Nanobody design against phosphoribosyl-ATP pyrophosphatase

The starting design is a nanobody that sits across several helices and a loop of phosphoribosyl-ATP pyrophosphatase from Alkalilimnicola ehrlichii. All structures and outcomes here come from computational prediction, not from an assay.

Target: MSEQRDILKALAEVLEERRQADPATSYVAKLHHKGLDAILKKVGEEATEAVVAAKGGDRSQVIYETADLWFHSLIMLSACDAGPDDVLAELERRFGLSGIDEKAARNGQ

Starting nanobody: QVQLVESGGGLVQAGGSLRLSCAASGSFFRFFDGGWYRQAPGKQRELVAAILFHDDTNYADSVKGRFTLSRDNAKNTVYLQMNSLKPEDTAVYYCNVGGISDYWGQGTQVTVSS

A model of the two together, with the target as the first chain:
């Protein structure tokens, strides 16, 4: 099934579950325990590291640091009671891809 | 499917050293947490040491300064270097990866003789 390959959704579900884990043994729980400012600081730090990696021209490092940025962005979204589907819906709206999928209803004429 | 393989346990004299390894198979990310727990006969399993995403380590007070966690993300492996071993460190050592329930190794026996 295509949902088995949706890594953003799977990761967000794991991150949400880990909010309730022990901060001594879970990084995600530790960030939530420290609070929103700690999460936001990590997002800013990872964004800076992604910029530095891009200036350096090392493709694998760019991917690595961008993955770290996305990871912490998902933690930030979780702290704001949002998820990756909310961001994807906004991107679809901007591209005009959020139109109603009514093919089944219309094809039933 | 995640499989964890612990290794490196055994019998050692007090004051000696051992290095435990926990190799993970399957899809693993640099984002996962790793840790070691131990359980002596008749006692509850206790946290020995945890290494969290990026940089943070937490050690039980009884092992701080003697045990060191590290990891090799290229090999999906977490290591526990145990120095200055004492008979009280005798236990079955279990690794845990990811912090999500059910990702535990089968355990490796460490026996420290005096």
């Amino acid at each position: 099934m295509s949902e088995q390959r949706d890594i953003l959704k799977a990761l967000a579900e794991v991150l949400e579950e880990r909010r309730q884990a022990d901060p001594a043994t879970s990084y995600v729980a530790k960030l939530h325990h420290k609070g929103l400012d700690a999460i936001l600081k990590k997002v800013g730090e990872e964004a800076t590291e992604a910029v530095v990696a891009a200036k350096g021209g090392d493709r694998s490092q760019v991917i690595y640091e961008t993955a770290d940025l996305w990871f912490h962005s998902l933690i930030m979204l979780s702290a704001c009671d949002a998820g990756p589907d909310d961001v994807l819906a906004e991107l679809e709206r901007r591209f005009g891809l959020s139109g109603i999928d009514e093919k089944a209803a219309r094809n039933g004429q | 499917q995640v499989q964890l393989v612990e290794s490196g346990g055994g019998l050692v004299q007090a004051g000696g050293s051992l290095r435990l390894s926990c190799a993970a198979s399957g899809s693993f990310f640099r984002f996962f947490d790793g840790g070691w727990y131990r359980q002596a006969p008749g006692k509850q399993r206790e946290l020995v040491a945890a290494i969290l995403f990026h940089d943070d380590t937490n050690y039980a007070d009884s092992v701080k300064g003697r045990f060191t966690l590290s990891r090799d993300n290229a090999k999906n492996t977490v290591y526990l270097q145990m120095n200055s071993l004492k008979p009280e460190d005798t236990a079955v050592y279990y690794c845990n990866v990811g912090g999500i329930s059910d990702y535990w190794g089968q355990g490796t026996q460490v026996t420290v003789s005096s």

Numbering is sequential along each chain, not an antibody scheme. In CDR1, Arg30 hydrogen-bonds to target Tyr64, Phe31 rests on target Ala67 and Phe71, and Asp33 hydrogen-bonds to the backbone of target Tyr27. Framework Leu47 and CDR2 residues Ala50, Leu52 and Asn58 cover the target's Ala24–Ser26 loop. Further CDR2 contacts pair Phe53 with target Tyr27, Phe71 and His72, His54 with target Glu46, and Asp56 with target Lys30. In CDR3, Ile100 lies against target Val14 and Arg18.

1. The swaps D56E, G98Q and I100L together outperform the starting design in silico by a wide margin and are kept. In CDR2, the longer Glu56 retains the salt bridge to target Lys30 and adds packing against it. In CDR3, Gly98 only grazed target Arg18, whereas Gln98 makes a backbone hydrogen bond with it. Position 100 moves from target Val14 and Arg18 to Ile7 and Leu11, a greasy helical surface suited to leucine. Binder Phe31 also picks up target Tyr64. No single swap can take the credit.

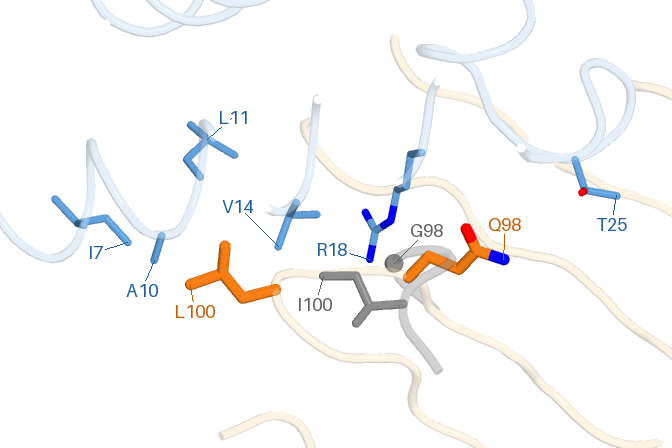
I100L and G98Q near target Leu11, Val14 and Arg18, with the old binder laid onto the new pose; old side chains are gray, new ones orange and target residues blue. These views use one predicted model apiece and draw its polar contacts as dashes; the text goes by what most predictions agree on, which may be fewer bonds.

2. With D33L, A50Q and Q98W, the nanobody badly underperforms the best design so far in silico. No reliable pose emerges. Binder Asp33, Ala50 and Gln98 had met target Tyr27, Thr25 and Arg18 respectively, so lost polarity or extra bulk at these sites may be responsible.

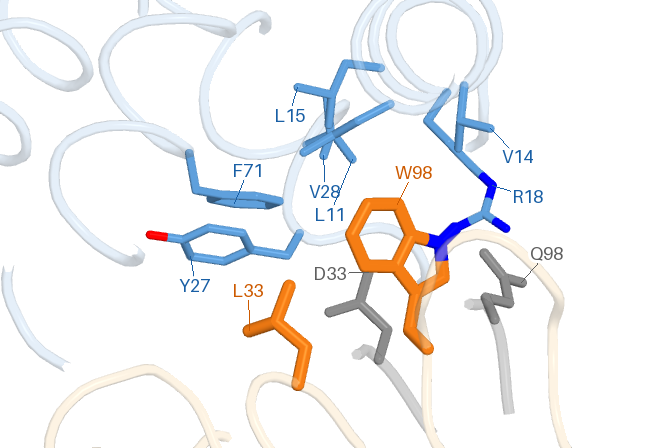
Q98W and D33L with target Leu11, Arg18, Tyr27 and Phe71.

3. F53R and G99A outperform the best design so far in silico and carry forward. Binder Phe53 lay against target Tyr27 and His72; Arg53 lies against Tyr27 and Phe71 and forms a salt bridge with Asp68. Arginine plausibly suits aromatic rings bordered by an acid. Binder Ala99 keeps glycine's backbone hydrogen bond to target Arg18. Elsewhere, binder Gln98 bonds to the target's Thr25 backbone, Leu100 reaches target Val14 and Asp102 pairs with target Arg18, while Phe31 leaves target Asp68.

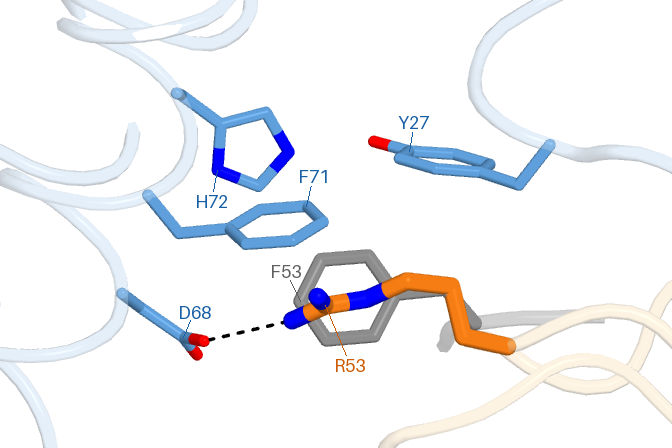
F53R among target Tyr27, Asp68, Phe71 and His72.

4. Pairing R53Y with Q98N gives a variant that underperforms in silico. Binder Tyr53 still touches target Tyr27 but trades Phe71 for His72 and offers Asp68 only a neutral hydrogen bond. The shorter Asn98 gives up target Thr25 and engages Arg18 more closely, while binder Asp102 loses its salt bridge to that arginine. A new bond from binder His54 to target Lys42 apparently cannot offset the lost charge pairs.

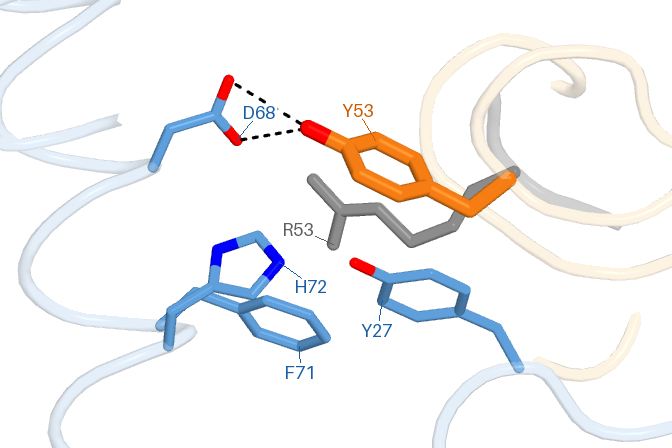
R53Y with target Tyr27, Asp68, Phe71 and His72.

5. F31L and N58D underperform heavily in silico. Binder Leu31 still rests on target Tyr64, as phenylalanine did. Asp58, however, loses asparagine's hydrogen bond to the backbone of target Ala24, perhaps because a carboxylate cannot donate one. The salt bridge between binder Asp102 and target Arg18 also disappears.

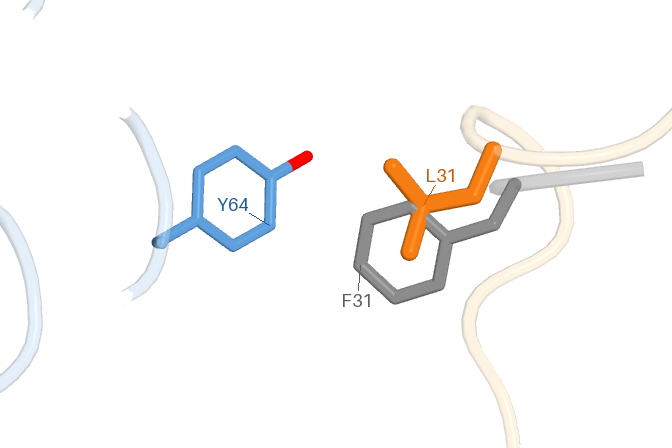
F31L beside target Tyr64.

6. In silico, the combination of F31S and E56T underperforms. Binder Ser31 is probably too small to replace the ring that rested on target Tyr64, and makes no lasting contact. Thr56 hydrogen-bonds to target Lys30 but lacks glutamate's charge pairing and packing.

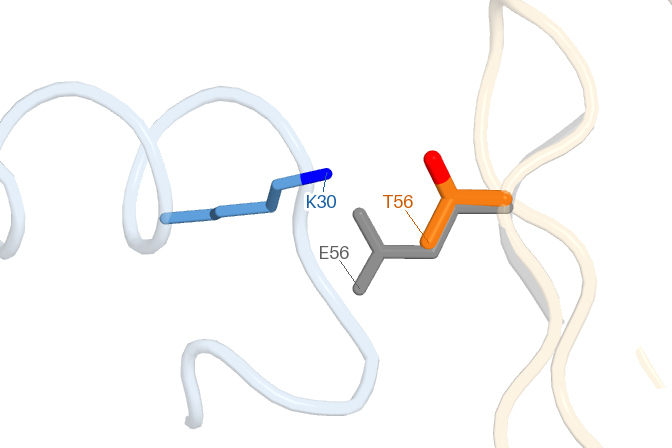
E56T beside target Lys30.

7. D33N and D102E, both conservative swaps, underperform by a large margin in silico. Binder Asn33 keeps the hydrogen bond to the target's Tyr27 backbone, but its packing slides from Ser26 and Tyr27 to Thr25 and Ser26. Glu102 loses target Arg18 despite retaining the charge, suggesting that length matters to this salt bridge. Binder Gln98 also lets go of target Thr25.

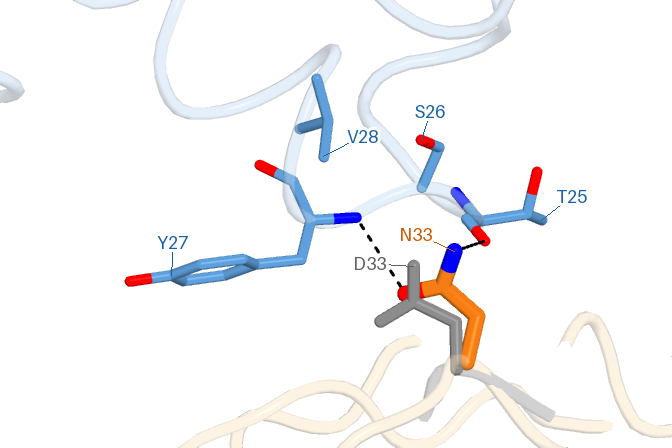
D33N against target Thr25, Ser26, Tyr27 and Val28.

8. The variant carrying L52Y and E56W strongly underperforms in silico. Binder Leu52 covered target Thr25 to Tyr27; tyrosine spreads further and hydrogen-bonds to the backbone of Pro23, Ala24 and Thr25. Binder Trp56 lies over target Tyr27, Lys30 and Lys34. These broader contacts come at the expense of the Lys30 salt bridge and binder Ala50's contact with target Thr25, so the large rings may be disturbing a close fit.

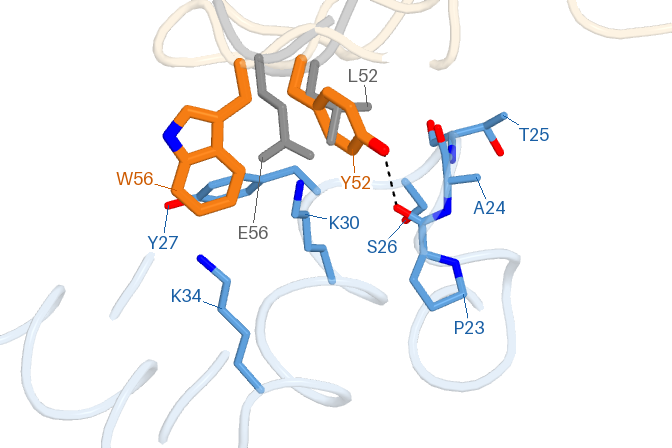
L52Y and E56W along target Pro23 to Tyr27, Lys30 and Lys34.

9. F31E with D33S underperforms severely in silico. Binder Glu31 still touches target Tyr64 and now hydrogen-bonds to it, but brings a negative charge close to target Asp68, which is probably repulsive. Ser33 keeps the bond to the target's Tyr27 backbone without aspartate's packing. Binder Gln98 and Leu100 lose target Thr25 and Val14 respectively.

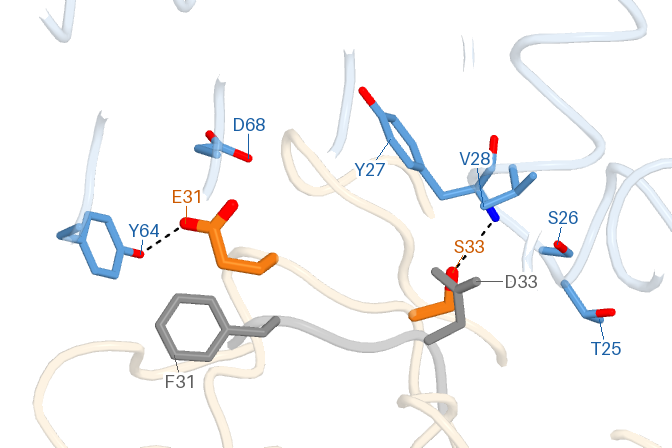
D33S and F31E with target Thr25 to Val28, Tyr64 and Asp68.

10. Combining D33E and L100D yields a design that greatly underperforms in silico. Its placement on the target is uncertain. Binder Leu100 had covered target Ala10, Leu11 and Val14, an unwelcoming surface for a carboxylate, and glutamate at binder position 33 may overshoot the target's Tyr27 backbone.

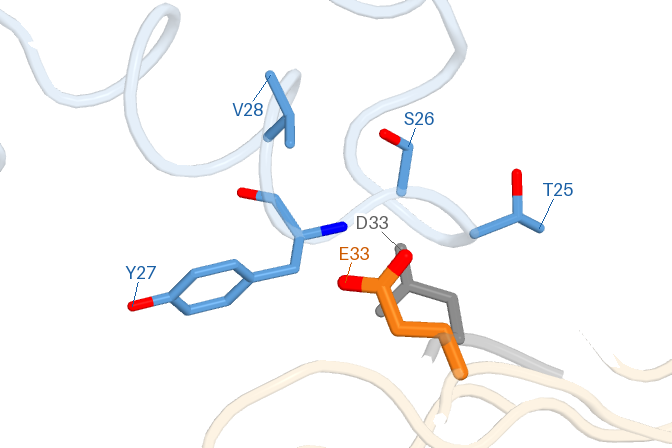
D33E near target Thr25 to Val28, with the variant laid onto the earlier design's pose.

11. F32L and D55G outperform the best design so far in silico, and both are retained. Neither binder position, in CDR1 and CDR2 respectively, touches the target consistently before or after. The contacts do not explain the gain; an effect on loop shape is one possibility.

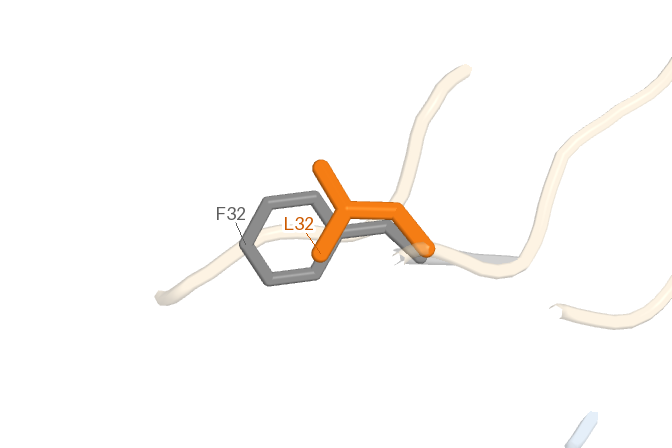
F32L, with no target residue close enough to be drawn.

12. Together, F31M, D33Y and A99T underperform drastically in silico. The prediction settles on no dependable pose. Binder Phe31 had rested on target Tyr64, while Asp33 and Ala99 bonded to target Tyr27 and Arg18 through backbone groups. Bulky tyrosine or branched threonine could hinder such close approaches.

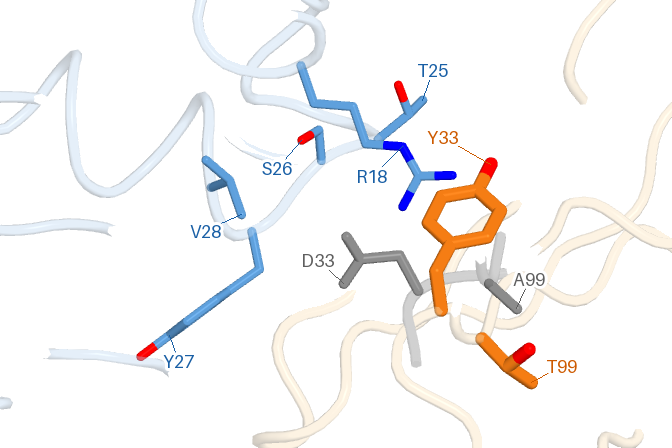
D33Y and A99T near target Arg18 and Thr25 to Val28, with the variant laid onto the earlier design's pose.

13. L52Y, this time with N58L, underperforms markedly in silico. The complex cannot be modelled with confidence. Both swaps face the target's loop, where binder Leu52 covered Thr25 and Ser26 and Asn58 bonded to Ala24. Leucine's side chain cannot make that hydrogen bond, and tyrosine may crowd the loop.

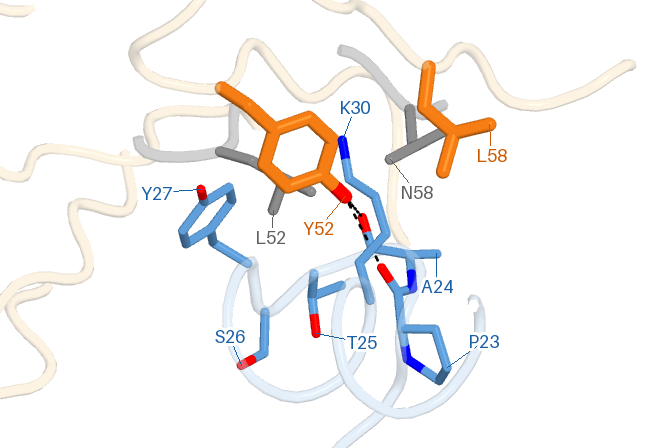
L52Y and N58L with target Pro23 to Tyr27 and Lys30.

14. The CDR1 swaps F28E and G34S outperform the best design so far in silico and are adopted. Neither position has a persistent target contact in either design, and binder Leu100 actually loses target Val14. The contacts leave this gain unexplained.

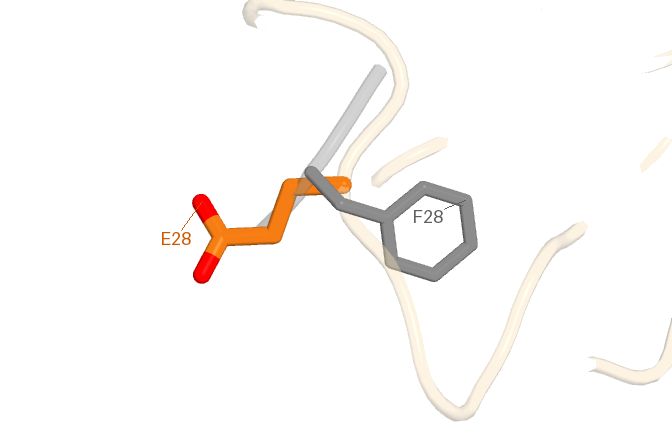
F28E, with no target residue near enough to be drawn.

15. In silico, D33S plus H54M underperforms by a long way. Binder Ser33 bonds to the backbone of target Thr25 instead of Tyr27, and Met54 extends histidine's contact with target Tyr27 to Lys30 and Leu31. Binder Arg30 gains target Tyr64 and Glu65, and Leu32 meets target Tyr27. Meanwhile binder Phe31, Leu52 and Arg53 lose target Tyr64, Ser26 and Phe71 respectively, suggesting that the nanobody has shifted into a less favorable seat.

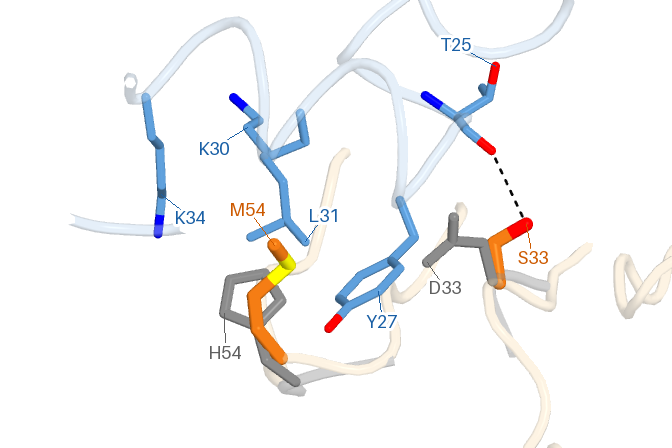
H54M and D33S near target Thr25, Tyr27, Lys30 and Leu31, with the old binder laid onto the new pose.

16. R30N and N58Y make a pair that underperforms in silico. Binder position 30 only brushes target Tyr64 with either residue. Tyr58 still touches target Ala24 but loses asparagine's hydrogen bond to its backbone, the likelier cost.

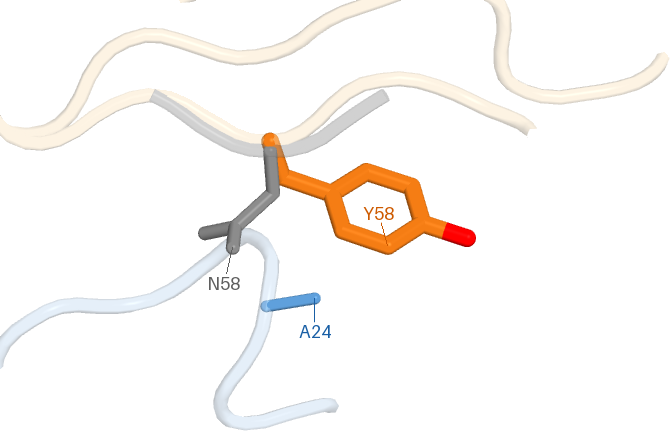
N58Y beside target Ala24.

17. When L52F accompanies D102E, the design underperforms in silico. Binder Phe52 retains leucine's contacts and adds target Ala24, but binder Asn58 stops packing on that alanine and Glu56 stops packing on target Lys30, which suggests crowding. As in round 7, binder Glu102 fails to hold target Arg18.

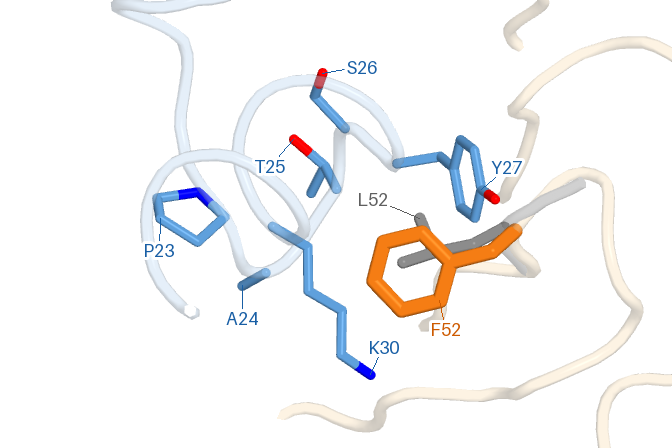
L52F against target Pro23 to Tyr27 and Lys30.

18. The triple swap R30F, L52Y and H54L underperforms very substantially in silico. No trustworthy arrangement is predicted. Binder Arg30 had been marginal to the interface, whereas Leu52 and His54 both lay against target Tyr27. Tyrosine at 52 is a recurring suspect, though never tested alone.

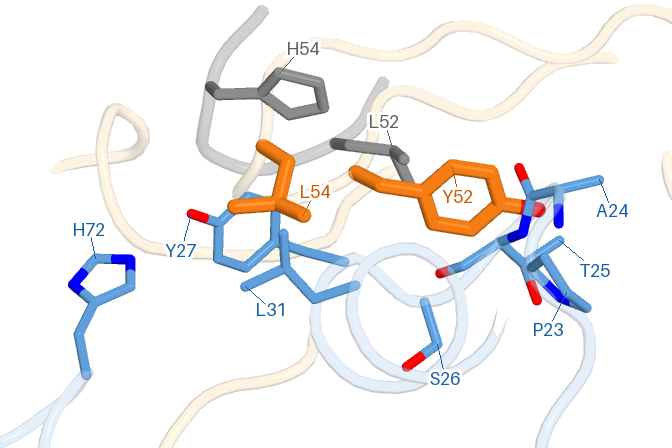
L52Y and H54L near target Pro23 to Tyr27, Leu31 and His72, with the variant laid onto the earlier design's pose.

19. L52S and Q98E underperform steeply in silico. The pose is again unresolved. Serine probably cannot fill the space binder Leu52 occupied against target Thr25 to Tyr27 and Lys30. Glutamate lacks the amide donor with which binder Gln98 may have bonded to the target's Thr25 backbone.

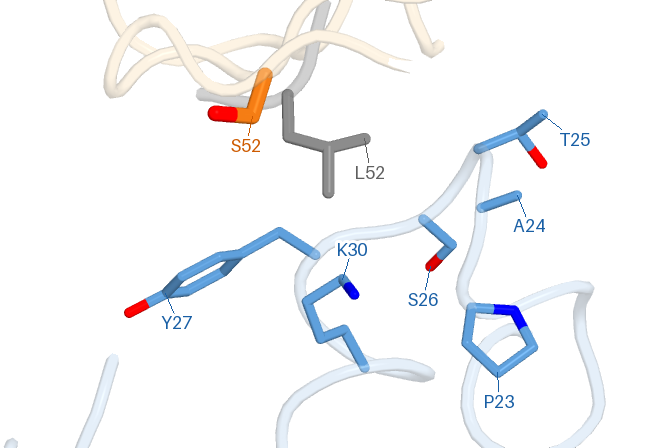
L52S near target Pro23 to Tyr27 and Lys30, with the variant laid onto the earlier design's pose.

The best design overall comes from round 14 and carries F28E, F32L, G34S, F53R, D55G, D56E, G98Q, G99A and I100L. It far outperforms the start in silico, and its interface is predicted with confidence.

Final nanobody: QVQLVESGGGLVQAGGSLRLSCAASGSEFRFLDSGWYRQAPGKQRELVAAILRHGETNYADSVKGRFTLSRDNAKNTVYLQMNSLKPEDTAVYYCNVQALSDYWGQGTQVTVSS

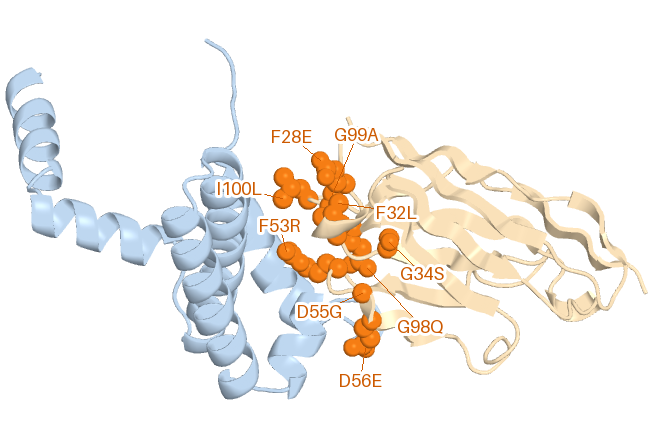
The final complex, with the target pale blue, the binder pale orange and side chains that differ from the start as orange spheres.

The predictions favor a close fit around the target's Ala24–Tyr27 stretch. Binder Leu47 and Ala50 rest on target Thr25, and His54 on target Tyr27. Position 52 appears to need a medium-sized hydrophobe, leucine. Aspartate at 33 and amides at 58 and 98, asparagine and glutamine respectively, bond to the target's backbone. Every variant that replaces Asp33 fares much worse, although each carries other swaps too.

Around this center, the predictions favor matched charges: binder Arg53 for target Asp68 and its aromatic neighbors, Glu56 for target Lys30, and the short Asp102 for target Arg18, which also bonds to the binder's backbone at 98 and 99. Hydrophobic contacts complete the site, with binder Phe31 on target Tyr64 and Leu100 on target Ala10 and Leu11.

They disfavor acids at binder positions 31, 58 and 100, rings or serine at 52, glutamate at 102, and trading salt bridges for neutral contacts. Because the swaps were always made in groups, these preferences remain inferences.